# Fitting a minibinder to a fungal aminotransferase

How can a small protein cover a surface where charged side chains, nonpolar patches and exposed strand edges lie side by side? Polar groups that give up water need new partners, while nonpolar groups need a close fit. That was the problem posed by this site on the branched-chain amino acid aminotransferase from Cryptococcaceae.

The target sequence: MIEPSSSSSSQGIKKTPEAIFTTLRYTSSSSSANLPVKKESLPLLDLHFERLREAFDHFSDRHGKERWGDRPGEDRIWEELKEVLEQTQPGDYRVRIVIHPHGKIEIHCVPAPKDAGPFTLLPSPTRPDKRRPMILDPQDTPANHESAEATDLRLYKTVNRDIYDKAYERGQTNTTDTSHNEVLLHTPTEILETTTSNIAILLPNSRSPKWITPVLSKDTPFLNGVMRRYLLSQGVIEEGEVNIDMIRKVRDEEGGRIIGFNGLR

The starting binder, 84 residues long: RRRRDNPLYLDLESRSDAEDDLEDDRMFRLLEELDKDDDDNLIAAVRVRGFLLLRIGNRGFFPIPPRREGETDEEQVERLLRSR

Modelled complex:
Amino acid sequence: MIEPSSSSSSQGIKKTPEAIFTTLRYTSSSSSANLPVKKESLPLLDLHFERLREAFDHFSDRHGKERWGDRPGEDRIWEELKEVLEQTQPGDYRVRIVIHPHGKIEIHCVPAPKDAGPFTLLPSPTRPDKRRPMILDPQDTPANHESAEATDLRLYKTVNRDIYDKAYERGQTNTTDTSHNEVLLHTPTEILETTTSNIAILLPNSRSPKWITPVLSKDTPFLNGVMRRYLLSQGVIEEGEVNIDMIRKVRDEEGGRIIGFNGLR
Amino acid sequence: RRRRDNPLYLDLESRSDAEDDLEDDRMFRLLEELDKDDDDNLIAAVRVRGFLLLRIGNRGFFPIPPRREGETDEEQVERLLRSR
């Protein structure tokens, strides 16, 4: 007895993510408590909107307008965001904007962690001594040997976080209940990103130090994060090859450094 | 003046707040799951970091004004609902 559909189960309707999202920081003070919320109060908001637009349009093109519908206009997203934020008391928050197929907007506003520190647009020495243990992912990211659907989950911020959840779990080999490793994703040779952050390195023995962030390409897929976009636009970091041998030099030689950054901190 | 030479640092050995980004992602996924019910009359409340978050027919959770001294969470929510 042979089931007729077992060999073709992966050839059905291509799966689409359930939704896309972005998460951003919002801080309000008592001095602004009764004032209208302005776009300038949300760091990098235009880049967050750009990333949402790129993701929605990609999935609409990939899976068809019948499944994804029309992208919500940025004015509509802003109006809904503003309405939520104007109800908050003074404080420091993380805000998640979720965009569903057919343009449903879902917004969650939660208090930020107490130890998050101030949001900054530049490298921050005011967070000195916050060093996180980090391990290379024990498993290579297969990059060009994954389905297009799997690659989409690396290039766009979607509610399907399985790739990052599993990578995080793989990296927890020498941990305690109170100490966990950051996990650095990589192809067989090239560095991509951590499970939470884009990265940049400073090579040891550089006379004129430059922060180098991995090149985003089909061979090196990772999230083009909002802070990465900003730092590139300001010339603070620049794209270049970052491979595993370079990470070993950064670890082993004096003057080498590796930083992580994202749009929240 | 070389201000663009002041780079960001990745802490390779931080044990104090390594989980914040991942915990927030898990928390948001929980809130998204709780928000899937489209009942406009549904009231849901969740406490996060000392704040009571409320969902009343809206698309998502947001913090509400702090609890008064001696007030239970249920009393806080009831007071808010009466003021609307």
């Amino acid at each position: 007895m042979i089931e007729p559909s077992s060999s073709s189960s992966s050839q059905g309707i291509k799966k689409t993510p359930e939704a896309i999202f972005t998460t951003l920081r919002y801080t309000s003070s008592s001095s602004s408590a009764n004032l209208p919320v302005k776009k300038e109060s949300l760091p990098l908001l235009d880049l967050h909107f750009e990333r949402l637009r790129e993701a929605f349009d990609h999935f609409s093109d990939r899976h068809g307008k019948e499944r994804w519908g029309d992208r919500p206009g940025e004015d509509r997203i802003w109006e809904e965001l503003k309405e939520v934020l104007e109800q908050t008391q003074p404080g420091d928050y993380r805000v998640r904007i979720v965009i569903h197929p057919h343009g449903k907007i879902e917004i969650h506003c939660v208090p930020a962690p107490k130890d998050a520190g101030p949001f900054t647009l530049l490298p921050s020495p005011t967070r000195p001594d916050k060093r996180r243990p980090m391990i290379l992912d024990p498993q290579d990211t297969p990059a060009n040997h994954e389905s297009a659907e799997a690659t989409d989950l690396r290039l766009y911020k979607t509610v399907n976080r399985d790739i990052y959840d599993k990578a995080y779990e793989r990296g927890q080999t020498n941990t305690t209940d109170t100490s966990h490793n950051e996990v650095l994703l990589h192809t067989p040779t090239e560095i991509l990103e951590t499970t939470t952050s884009n990265i940049a390195i400073l090579l040891p023995n550089s006379r004129s130090p430059k922060w180098i962030t991995p090149v985003l390409s089909k061979d090196t897929p990772f999230l083009n994060g909002v802070m990465r976009r900003y730092l590139l636009s300001q010339g603070v970091i620049e794209e270049g090859e970052v491979n595993i041998d370079m990470i070993r030099k950064v670890r082993d030689e004096e003057g080498g450094r590796i930083i992580g950054f994202n749009g929240l901190r | 003046r070389r201000r663009r030479d002041n780079p960001l640092y990745l802490d390779l050995e931080s044990r104090s707040d390594a989980e914040d980004d991942l915990e927030d992602d898990r928390m948001f996924r929980l809130l998204e799951e709780l928000d899937k019910d489209d009942d406009d009359n549904l009231i849901a409340a969740v406490r996060v970091r000392g704040f009571l978050l409320l969902r009343i027919g809206n698309r998502g959770f947001f913090p509400i004004p702090p609890r008064r001294e001696g007030e239970t969470d249920e009393e806080q929510v009831e007071r808010l609902l009466r003021s609307r």

All structures and binding outcomes here were computed, and none was measured in an assay. Each trial was compared with the current lead, initially the starting binder.

## Trial 1: R49Y

The binder's Arg49, in a loop, hydrogen-bonded to the backbone of target Pro111 and lay along Pro111, Ala112 and Pro113. Replacing it with tyrosine was predicted to be deleterious, and the variant could not be placed reliably on the target. A rigid ring probably could not reproduce arginine's flexible reach to that backbone.

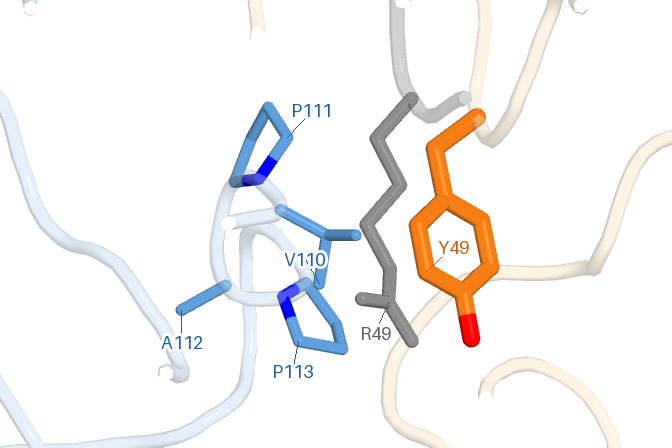
R49Y near target Pro111, Ala112 and Pro113, with the old side chain in gray, the new one in orange and target residues in blue. In every panel, a dashed line is a polar contact in that particular model; the discussion ignores those that don't recur across predictions.

## Trial 2: F61Y

F61Y added a hydroxyl to a binder loop residue whose backbone hydrogen-bonded to target His108 and Cys109. The prediction was neutral, so the current lead kept phenylalanine. Tyrosine preserved those bonds, plausibly because they did not involve the ring. Elsewhere, binder Arg59 gained a salt bridge to target Glu80, and binder Arg49 lost touch with target Ala112.

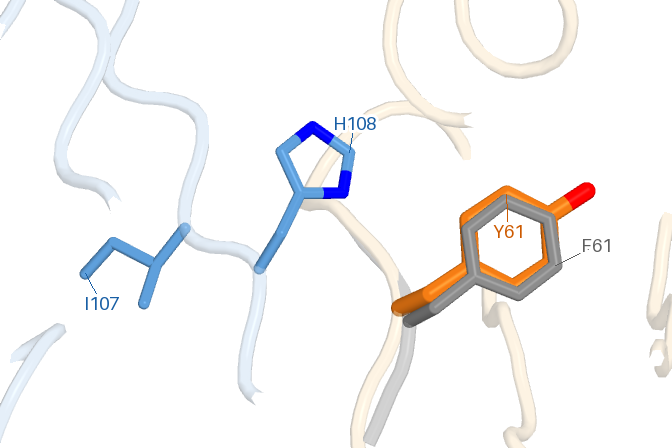
F61Y beside target Ile107 and His108.

## Trial 3: L31P

Leu31, in the binder's first helix, rested against target His108. Proline here was predicted to be strongly deleterious, with no dependable bound arrangement. Proline lacks the amide hydrogen that a helix needs, so it likely distorted an element carrying much of the interface.

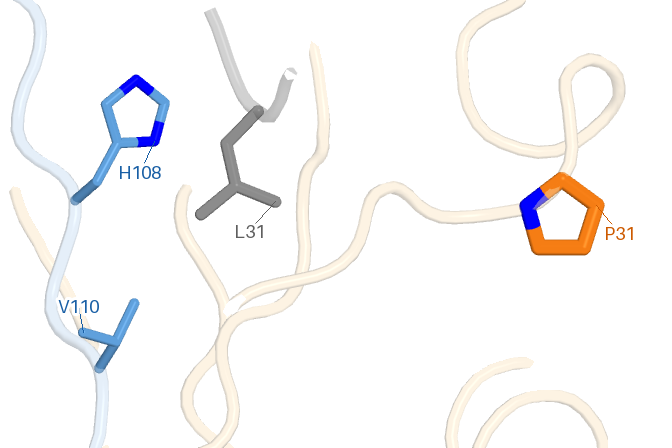
L31P, laid onto the earlier design's pose, with target His108 and Val110.

## Trial 4: R59E

This substitution reversed the charge of binder Arg59, a loop residue that only grazed target Ile107. It was predicted to be neutral and was not kept. Glutamate found no lasting partner, and binder Asp11 lost contact with target Arg131. Position 59 seemed too peripheral for its charge to matter much.

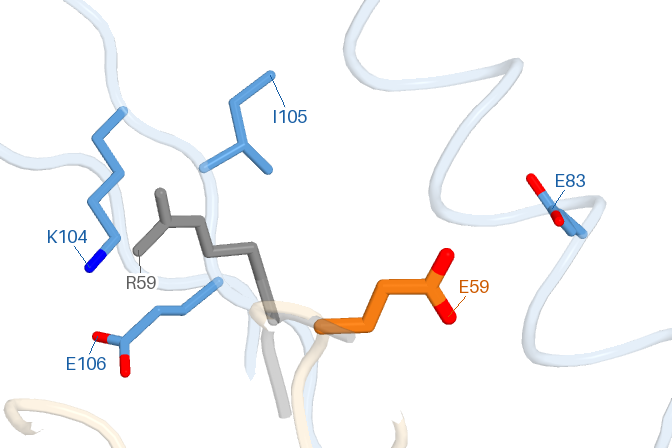
R59E with target Glu83, Lys104 and Glu106.

## Trial 5: D17S and D35S

Two binder aspartates became serines. Asp17, in a loop, had formed a salt bridge with target Arg132. Asp35, in the first helix, had touched target His108 and the similarly charged Glu106.

Together they were predicted to be beneficial, and both entered the current lead. Ser17 still lay against Arg132, while Ser35 only brushed target Lys104, Glu106 and His108. Relief of repulsion near Glu106 may have outweighed the lost salt bridge, but neither substitution was tried alone.

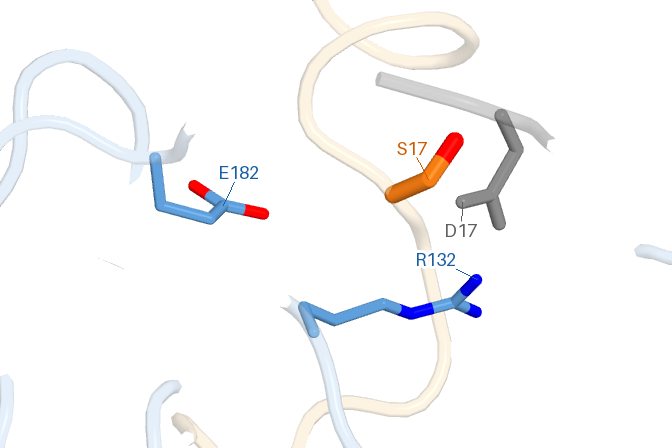
D17S near target Arg132 and Glu182, with the old binder laid onto the new pose.

## Trial 6: S16Y and D38Y

Tyrosine replaced two binder loop residues: Ser16, whose backbone hydrogen-bonded to target Arg132, and Asp38, which formed a salt bridge with target Lys104. The predicted effect was deleterious.

Tyr16 kept the backbone bond and reached target Ala116 and Arg265, whereas Tyr38 had no stable partner. Among other shifts, binder Glu33 came near the like charge of target Glu18. The lost salt bridge may have contributed, although the two substitutions could not be separated.

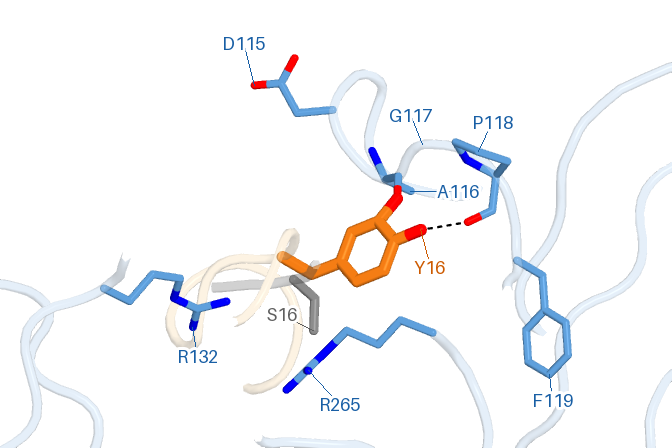
S16Y among target residues including Ala116, Arg132 and Arg265.

## Trial 7: D21K

In the current lead's first helix, Asp21 touched target Thr196 and hydrogen-bonded to Asn262. Lysine in its place was predicted to be deleterious. It retained the Thr196 contact but lost the hydrogen bond. A positive charge probably also fitted poorly near target Arg94 and Arg265, which had paired with Asp21 in the starting binder.

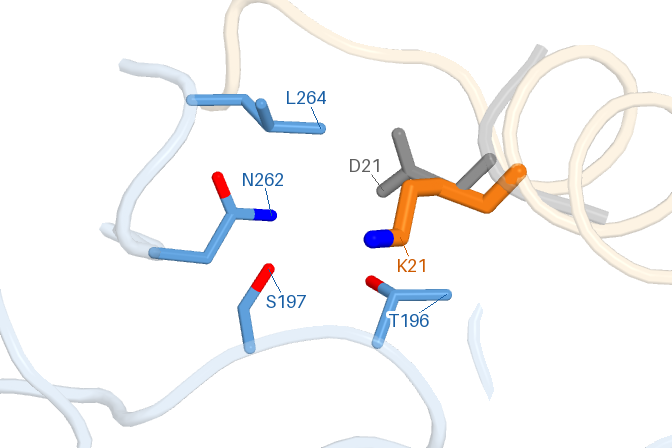
D21K with target Thr196, Ser197, Asn262 and Leu264.

## Trial 8: N6K and F61S

N6K altered a binder loop residue with no persistent target contact, while F61S removed the ring from the residue backbone-bonded to target His108 and Cys109. This pair was predicted to be deleterious.

Lys6 remained unengaged. Ser61 kept the backbone bonds and added hydrogen bonds to target Ile107 and His108, although binder Arg49 no longer rested against target Pro111. These contacts did not readily explain the result. The ring, which tyrosine had preserved, may have supported the loop, but Lys6 could also have contributed.

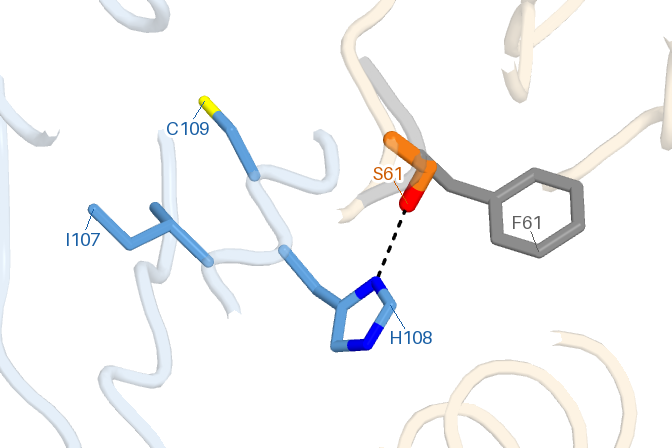
F61S alongside target Ile107, His108 and Cys109.

## Trial 9: R15E and R29E

Here two binder arginines became glutamates. Arg15, in a loop, had engaged target Thr120, Arg132 and Arg265 and formed a salt bridge with Asp129. Arg29, in the first helix, had touched target Arg161 and paired with Asp165.

The double reversal was predicted to be neutral, leaving the current lead unchanged. Glu15 retained only the Arg265 contact, and Glu29 faced the like charge of Asp165. Why these losses cost so little was unclear, though salt bridges exposed to water often contribute only modestly.

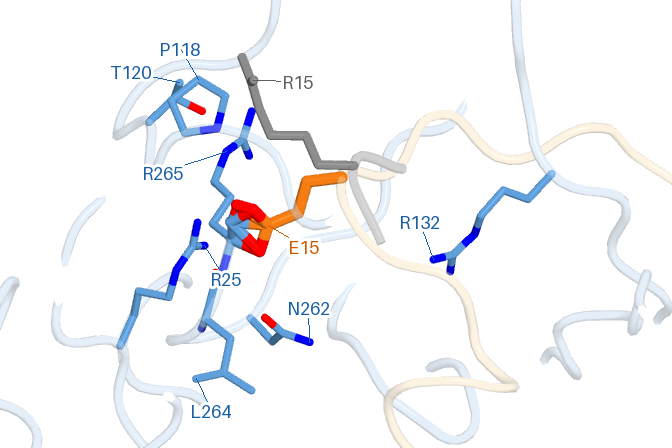
R15E with target residues including Thr120, Arg132 and Arg265.

## Trial 10: F28R and R49N

Phe28, in the binder's first helix, nestled among target Thr23, Arg94, Arg96, His108 and Val110, while binder Arg49 held the backbone of target Pro111. Changing them to arginine and asparagine, respectively, was predicted to be strongly deleterious.

No trustworthy complex emerged. Arg28 would presumably have brought positive charge between target arginines, and Asn49 may have been too short to reach Pro111. Either or both could have been responsible.

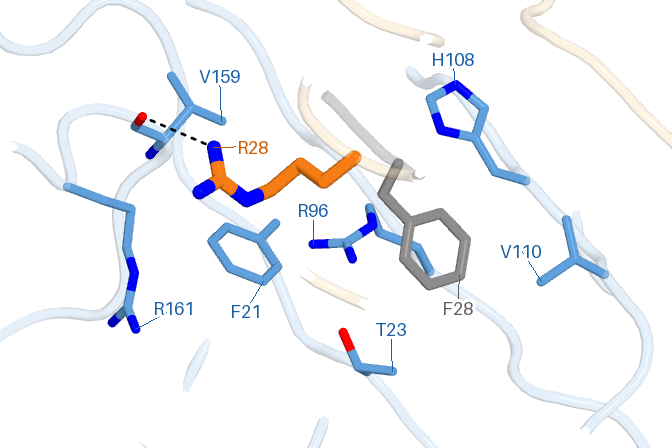
F28R with target residues including Thr23, Arg96, His108 and Val110.

## Trial 11: L80Y

Leu80 sat in the binder's second helix, without consistent target contact. Tyrosine there was predicted to be beneficial and was carried forward. It hydrogen-bonded to target Gln87, suggesting that a longer side chain with a polar tip could reach a partner unavailable to leucine.

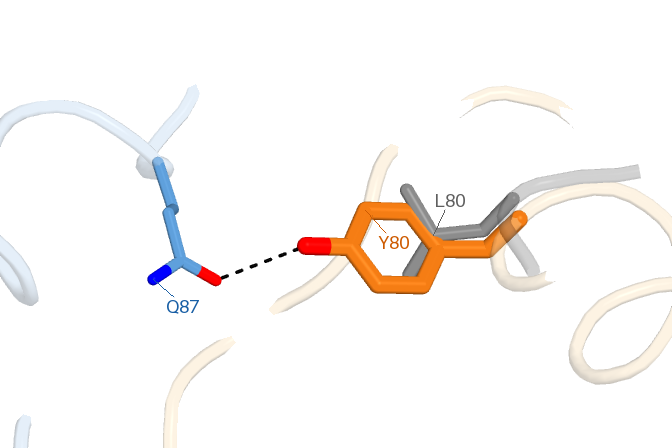
L80Y with target Gln87.

## Trial 12: V48F

On the binder's second strand, Val48 made only glancing contact with target Pro111. The change to phenylalanine was predicted to be beneficial, and it joined the current lead. The ring lay against both Val110 and Pro111 of the target, probably covering nonpolar surface that valine had left open.

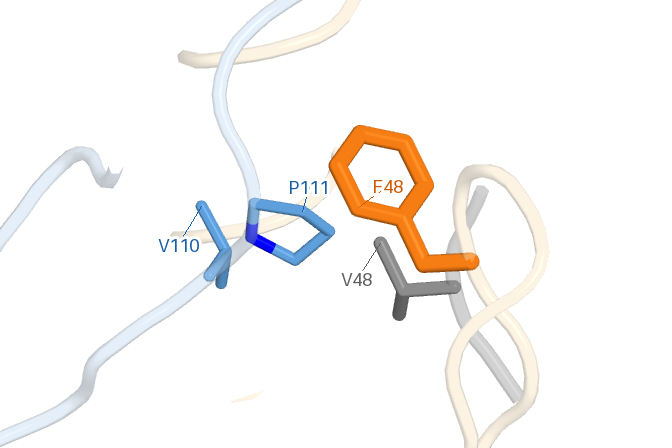
V48F beside target Val110 and Pro111.

## Trial 13: D25L

Asp25, in the binder's first helix, formed a salt bridge with target Arg96. Leucine was predicted to be neutral there and was not adopted. It made no sustained target contact. Binder Glu32 also paired with Arg96, which may have made Asp25 dispensable.

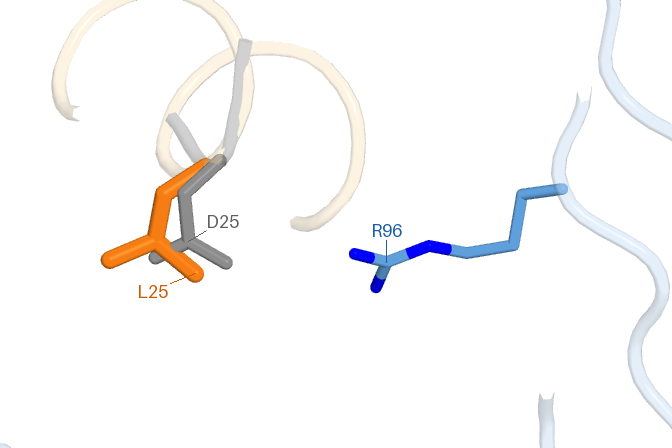
D25L with target Arg96.

## Trial 14: L12T and P63L

Leu12, on the binder's first strand, was backbone-bonded to target Arg132 and fitted among Met134, Glu182, Ile258, Ile259 and Gly260. Binder Pro63, in a loop, touched target Thr88, Tyr93 and Cys109. Introducing threonine and leucine, respectively, was predicted to be strongly deleterious.

Thr12 kept only the backbone bond and the Met134 contact, while Leu63 met target Tyr93 and Pro111. Binder Glu13 lost its backbone bond to target Gly260, and binder Tyr80 its bond to target Gln87. Both regions seemed to have loosened, but the blame could not be divided.

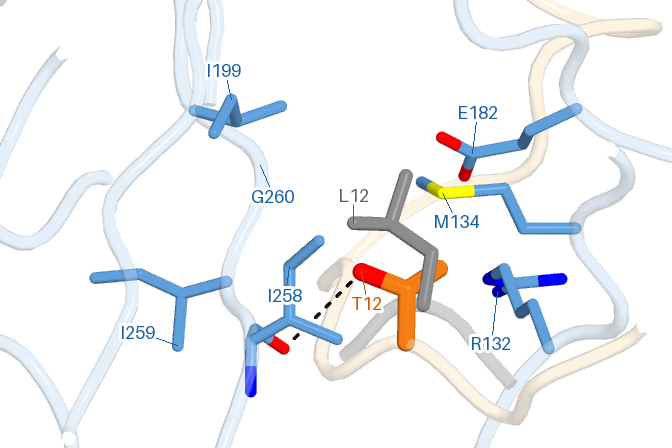
L12T among target residues including Arg132, Met134, Ile258 and Gly260.

## What this target wanted from a binder

The best design carried D17S, D35S, V48F and L80Y, together predicted to be strongly beneficial relative to the start.

Its sequence: RRRRDNPLYLDLESRSSAEDDLEDDRMFRLLEELSKDDDDNLIAAVRFRGFLLLRIGNRGFFPIPPRREGETDEEQVERYLRSR

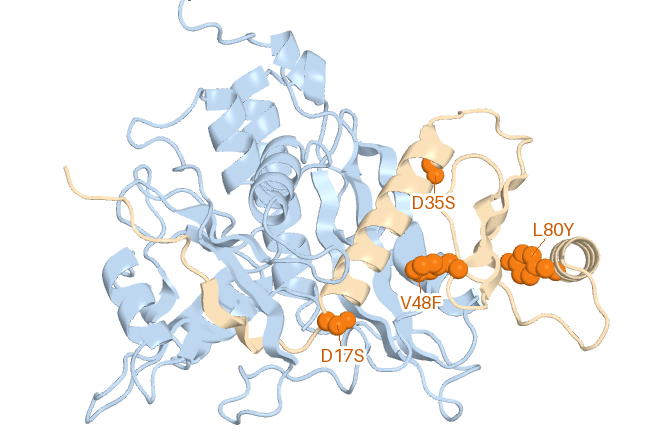
The final complex, with the target in pale blue, the binder in pale orange and side chains that differ from the start as orange spheres.

The modelled interface rested on the binder's first strand, paired with the target backbone around Arg132 and Met134, on its first helix, and on the loops bearing Arg49 and Phe61. The predictions favored a large nonpolar ring at binder position 48, a hydrogen-bonding tyrosine at 80, arginine at 49 and aspartate at 21. On the evidence of paired substitutions, they also favored serines at 17 and 35, an aromatic ring at 61, and keeping Leu12, Ser16, Phe28, Asp38 and Pro63.

They argued against proline within the first helix, positive charge beside the target's arginines at position 21 and possibly 28, and disturbing closely fitted nonpolar side chains. Charge changes at 25 and 59, and at 15 and 29 together, were tolerated, so a salt bridge in a model did not necessarily mark an essential residue.